We began with a nanobody of 125 residues, its CDR2 and CDR3 loops resting against a DJ-1/PfpI domain-containing protein. Every effect on binding that I describe, like every structure, came from prediction rather than a laboratory test. Numbering runs sequentially along each chain, not by an antibody scheme.

The target sequence: MPRALVAISEGSEELEAIGVIDVLRRAKVNVTVASVDKTKTVKCARGSVLTADALMKDVSTKEYDAVVLPGGMPGAEHLRDCSALIDLLKRQKESGKIYAAICASPAVVFAHHHLIDGIPATCYPSFREEIEEWKNHKVVVSDNCSTSQGPGTAIDFALQLVASLCGEEVRDKVAKGLLY

The starting nanobody: EVQLQASGGGFVQPGGSLRLSCAASGYTLDSDIIGWFRQAPGKEREFVSAILPDFGDFTYYADSVKGRFTISRDNSKNTVYLQMNSLRAEDTATYYCAPVFFRSSGGFRPEEYYWGQGTQVTVSS

In silico complex, binder last:
Amino acid sequence: MPRALVAISEGSEELEAIGVIDVLRRAKVNVTVASVDKTKTVKCARGSVLTADALMKDVSTKEYDAVVLPGGMPGAEHLRDCSALIDLLKRQKESGKIYAAICASPAVVFAHHHLIDGIPATCYPSFREEIEEWKNHKVVVSDNCSTSQGPGTAIDFALQLVASLCGEEVRDKVAKGLLY
Amino acid sequence: EVQLQASGGGFVQPGGSLRLSCAASGYTLDSDIIGWFRQAPGKEREFVSAILPDFGDFTYYADSVKGRFTISRDNSKNTVYLQMNSLRAEDTATYYCAPVFFRSSGGFRPEEYYWGQGTQVTVSS
């Protein structure tokens, strides 16, 4: 069973976070929702309140097949500044395991920490100058890095993660069940 | 030709208030980061404030204006506002607005193609 971590913080984009969590769980992925804040309960960018499964500091040393970052502001900045999460992302990149981000987070987190230097990626368009090889696609897959553009591409992004973790047949079955 | 026109400047006493408007025709502001900048004679253009699109109207302020200025967006009027309170002589400048790109160093790079003439703010007793 694949294991994934989805990071959240105060100001995370709740549609992107929940969209990824829901779709991955439909694919039978073992998802841990981790807060980078001091508390498990966070208020998202549009006012939804989410309670994480764990604090990042307590789960960041475990191994994951995928680590996924939602966007949102200031959520992306909080993720950028969490050293435990950044160390985990560096291990993902080095080990060939999936690291993925959507919306503001590919620019604010991945580009900032040099996790996508010289590879194709995407983000919310107003952040594109931070990405050296920015592509205007809903989802961009570069080896073990997946990126996407925003709330309206969150399901495309999550289904691509299902394909990468579980295979195309599982992705297609999940998409059919979503009526996607 | 599309430009973002700043307006609402004027002459005001120290401690006074002004509200600037940033409006465009032929350009929809609601999908971009919109930033305010100012330039005093003989000085470099400096960042004042920015407001993000579709991020809960998340805002940024230069330290020199934090607590005194408030940026806001009204998408129904295709307009961004800068409410300037507790004005000081040092706020005297021409104010400009433009779409901007986010920079990881905490700054914003304006799309200079969209600069209008700006609006003059003069704070003097």

In CDR2, the binder's F55 nestled among the target's G72, M73, C103, A104, Y124 and F127, while binder D54 paired with target R46. CDR3 lay along the target's helical stretch from S126 to E130.

We first checked D54F with F58Y in silico, and it looked like a wash. Binder position 54 kept its backbone hydrogen bond to target R46 but traded its salt bridge for packing against Y124. Binder Y58 still rested on M73 and P74, adding a hydrogen bond to E77. Gains and losses may have cancelled, and the start remained the working design.

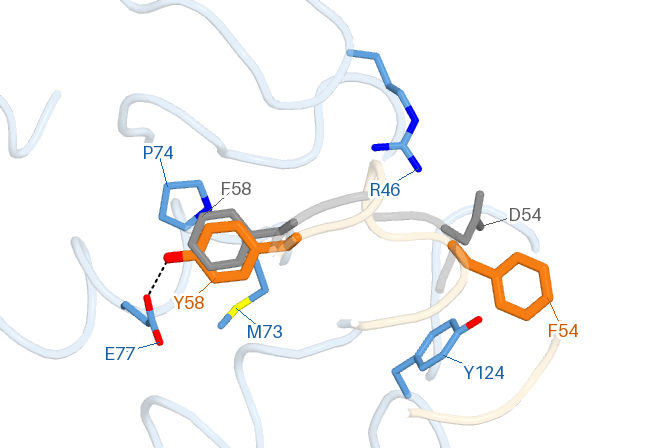
D54F and F58Y near target R46, M73, P74, E77 and Y124, with old side chains gray, new ones orange and target residues blue. Here and below, any dashes link polar atoms that lie close in one sampled model; a bond that most other predictions lack is treated as absent in the text.

Next came F101L with F102I, predicted to bind far worse than the working design. These CDR3 rings had covered the target's R128 and E129, and V108 and F127, respectively. The variant could not be placed reliably. Smaller, branched side chains perhaps could not replace those broad faces, and we kept neither.

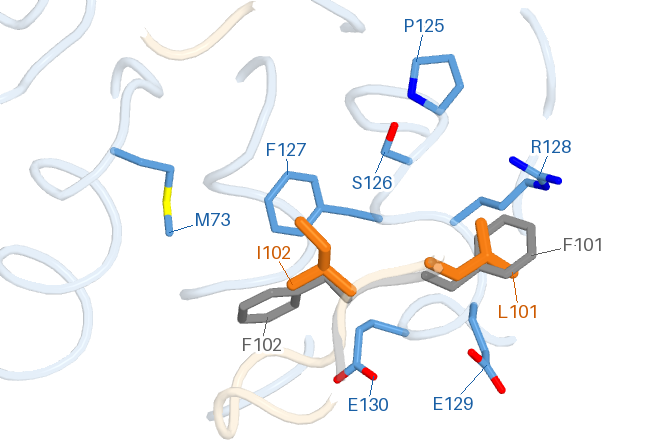
F101L and F102I beside target P125 through E130.

Consider F58Y with S104L, which tended to worsen modelled binding. No dependable pose emerged, and the pair was dropped. Binder S104 had hydrogen-bonded to target E130 through both backbone and side chain. Leucine has no polar group to offer that acid, making it the likelier culprit, though it was not tested alone.

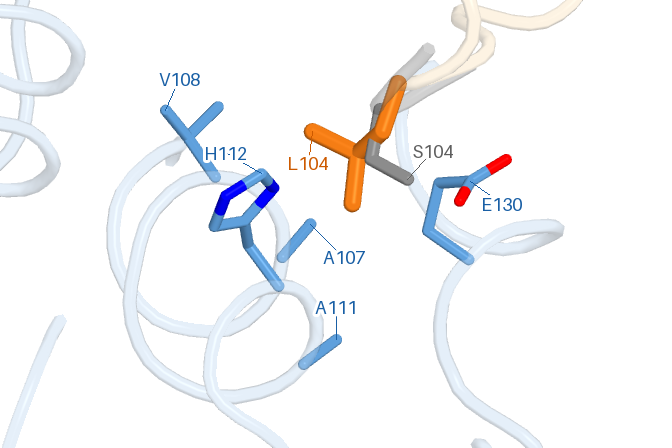
S104L near target V108, H112 and E130.

Predicted affinity for the G56T and R109T variant went down sharply. Binder G56 had only grazed target R46, but binder R109 had lain against E129 in a salt bridge, which short, neutral threonine cannot make. With the pose uncertain, either mutation could have been responsible, and both were discarded.

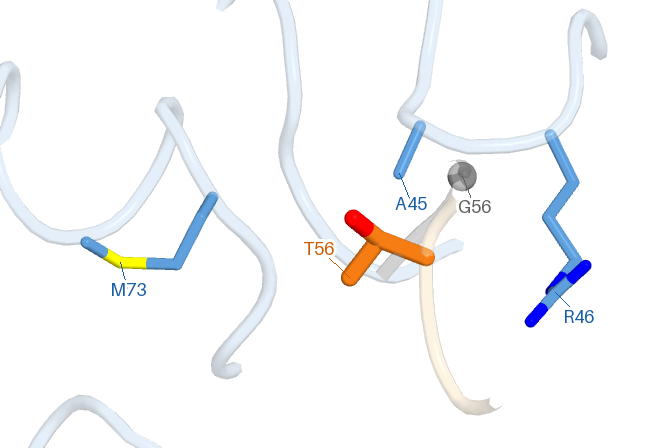
G56T near target A45, R46 and M73.

The F58L and F101D variant's computed affinity decreased steeply, with no trustworthy pose. It removed the binder's ring from target M73 and P74, and put an acid where F101 had met R128 and E129. Lost packing and repulsion from E129 were both plausible causes. We left it behind.

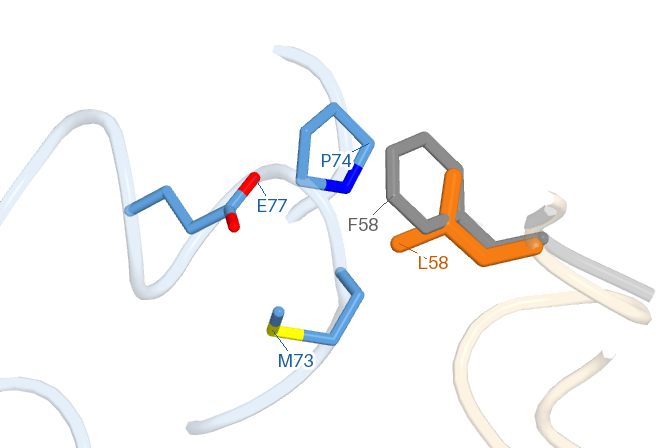
F58L, laid onto the earlier design's pose, beside target M73, P74 and E77.

G56P with F58L raised a flag for possible affinity loss, as it was predicted to bind worse. The placement was again uncertain. Proline may have constrained CDR2 near target R46, or leucine may have covered M73 and P74 less well than phenylalanine. The working design stood.

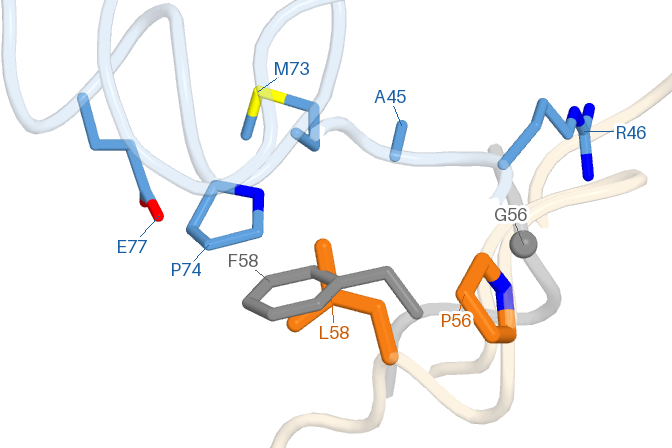
G56P and F58L near target A45, R46, M73, P74 and E77.

Checked in silico, F58Y with R103K looked like an upgrade. Binder Y58 preserved the packing on target M73 and P74 while its hydroxyl reached E77. In CDR3, R103 had paired with target E129, whereas K103 engaged both E129 and E130. Either addition could have helped, and both mutations entered the working design.

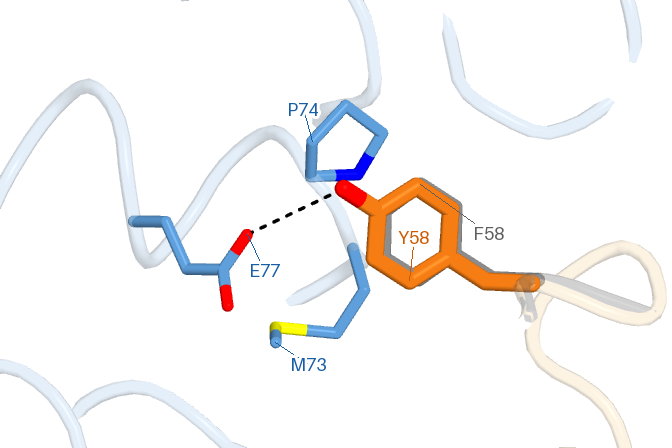
F58Y beside target M73, P74 and E77.

The binder carrying G56N and F102Y outperformed the working design in predicted binding. Where glycine had hardly made contact, N56 hydrogen-bonded to the backbone of target A45. Binder Y102 retained the packing on V108 and F127 and the backbone bond with S126, while also touching E130 and hydrogen-bonding to R80. Tyrosine seemed suited to a greasy patch with a polar rim, although the credit could not be divided. We carried both forward.

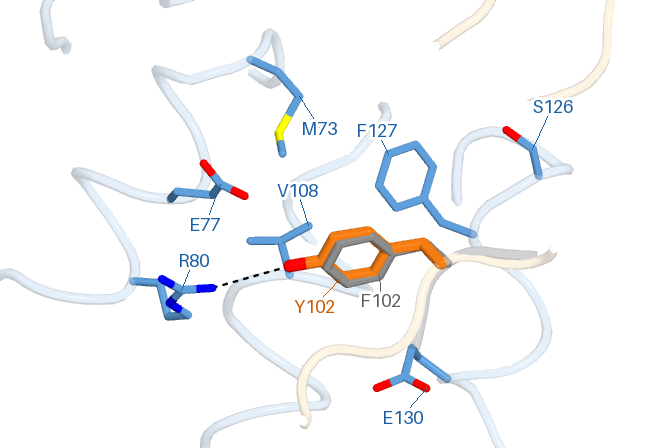
F102Y among target R80, V108, S126, F127 and E130.

Now take P53F with Y102H, which tended to weaken predicted binding. Binder P53 had brushed target Y124 and S126, but phenylalanine found no lasting contact. Binder H102 held on to S126 and F127 and hydrogen-bonded to E130, yet lost V108 and R80. The binder's K103 also let go of E130. The smaller ring may have filled the site less well, and neither mutation was retained.

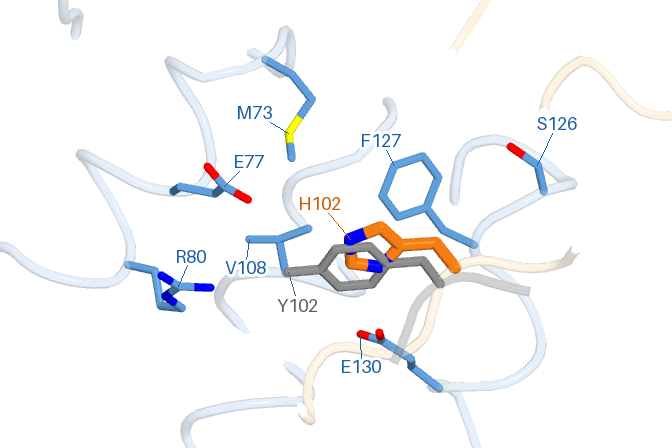
Y102H among target R80, V108, S126, F127 and E130.

For V100I with F101R, predicted affinity fell a long way. Binder I100 lost valine's faint touch on target S126. Binder R101 gained a salt bridge to E129 but no longer lay against R128, whose like charge may have repelled it. Although binder Y102 picked up M73 and E77, the N56 bond to A45, the K103 bridge to E130 and the S104 backbone bond to E130 all disappeared. We set this pair aside.

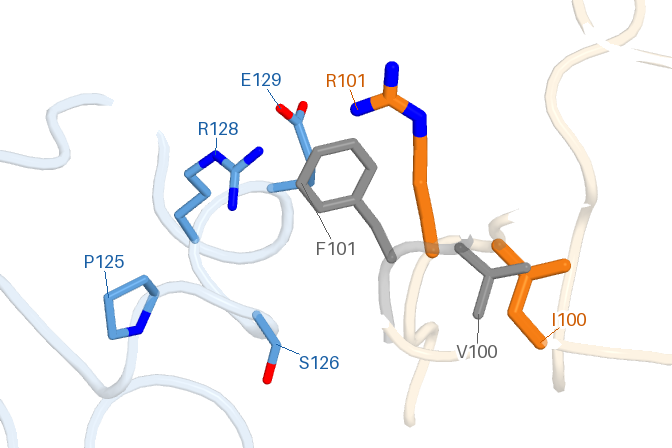
V100I and F101R near target P125, S126, R128 and E129.

The I33A and V100A variant's predicted affinity increased. In CDR1, I33 had pressed its side chain against target S126, whereas A33 made a backbone hydrogen bond to it. Binder A100, like valine, only skimmed S126, and N56 lost its bond to A45. Less bulk may have let the backbone settle closer, though neither alanine was isolated. This became the working design.

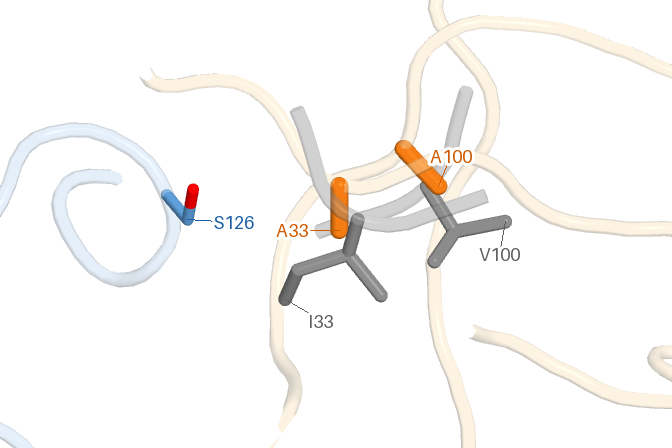
I33A and V100A beside target S126.

S104K with E112D drew a flag for a predicted drop in affinity. Binder K104 leaned on target E130 without serine's hydrogen bonds, and binder position 112 made no consistent contact before or after. Binder D54 gained contacts with Y124, and F101 with S126. However, A33 lost its bond to S126, P53 its packing on Y124, and D54 its salt bridge to R46. The seating had apparently shifted, and we kept the working design.

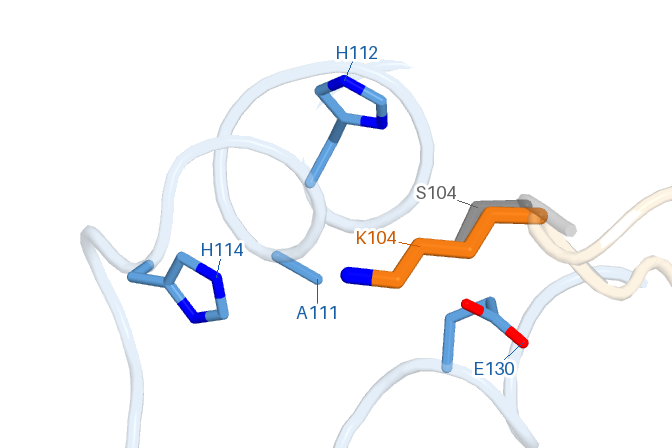
S104K near target A111, H112, H114 and E130.

We checked S104K with P110A computationally, and it came out about even. Binder K104 preserved the backbone bond to target E130 but not the side-chain one, and A33 lost its bond to S126. Neither proline nor alanine at binder position 110 engaged the target steadily. Nothing was adopted.

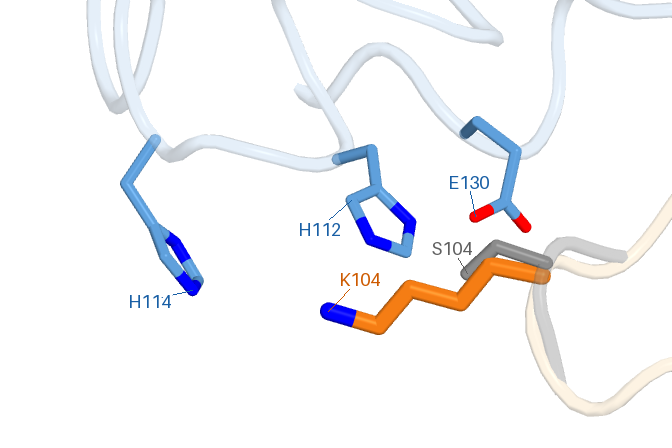
S104K near target H112, H114 and E130.

The binder with L29G and S104K roughly matched the working design in modelled binding. Binder position 29 stayed out of regular contact, but nearby D30 formed a salt bridge with target R128, and D32 bonded to S126. K104 kept the backbone bond to E130 and touched target H112. Against that, the binder's A33 bond, P53 packing and D54 salt bridge were lost. The exchanges seemed to balance, and the working design stayed.

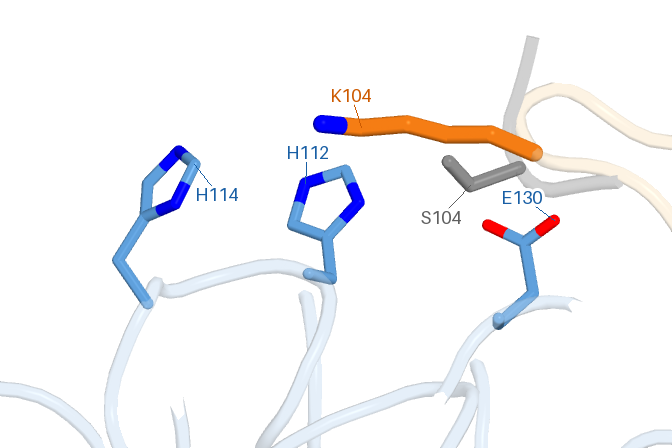
S104K beside target H112, H114 and E130.

Consider S104K with E111D, which tended to leave predicted binding alone and was not adopted. Binder position 111 had no stable contact either way. K104 lay against target E130 and kept the backbone bond, while A33 again lost its own to S126. That E130 backbone bond survived in every lysine variant that held level, hinting that it mattered more than serine's hydroxyl.

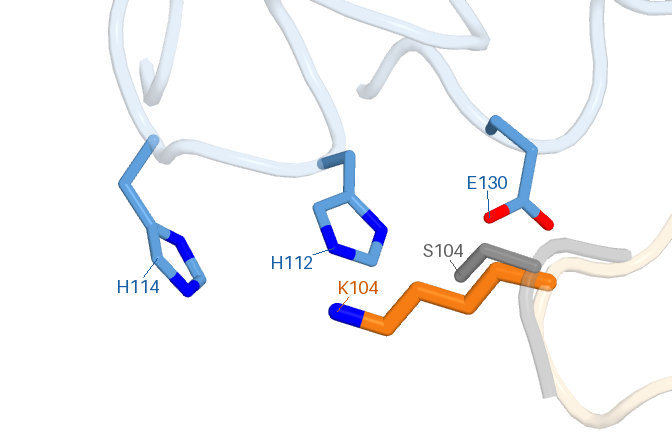
S104K with target H112, H114 and E130.

The best design overall therefore carried I33A, G56N, F58Y, V100A, F102Y and R103K. It was predicted to bind far better than the start, with a confidently modelled interface.

Its sequence: EVQLQASGGGFVQPGGSLRLSCAASGYTLDSDAIGWFRQAPGKEREFVSAILPDFNDYTYYADSVKGRFTISRDNSKNTVYLQMNSLRAEDTATYYCAPAFYKSSGGFRPEEYYWGQGTQVTVSS

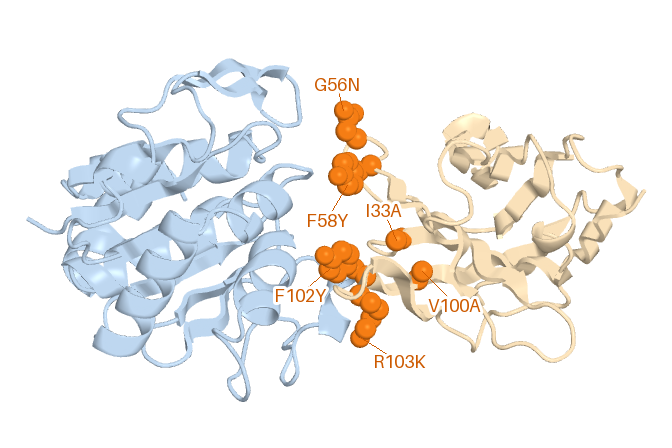
The whole final complex, with the target pale blue, the binder pale orange and side chains that differ from the start as orange spheres.

So what did this target want? The predictions favored an aromatic core: binder F55, never varied, in the pocket by target M73 and F127, Y58 over M73 and P74, F101 against R128 and E129, and Y102 on V108 and F127. Around it they favored complementary polar groups, with binder Y58 and Y60 bonding to target E77, D54 pairing with R46, K103 and S104 meeting E130, and R109 meeting E129. Small side chains at binder positions 33 and 100 suited the approach to target S126. Asparagine was accommodated at 56, though its bond did not persist.

The predictions disfavored variants that replaced the rings at binder positions 58, 101 or 102 with aliphatic or charged side chains, shrank 102 to histidine, put leucine at 104 or removed the charge at 109. Variants with threonine or proline at 56, or more bulk at 53 or 100, also fared poorly. Because the mutations came in pairs, each of these warnings remains an inference.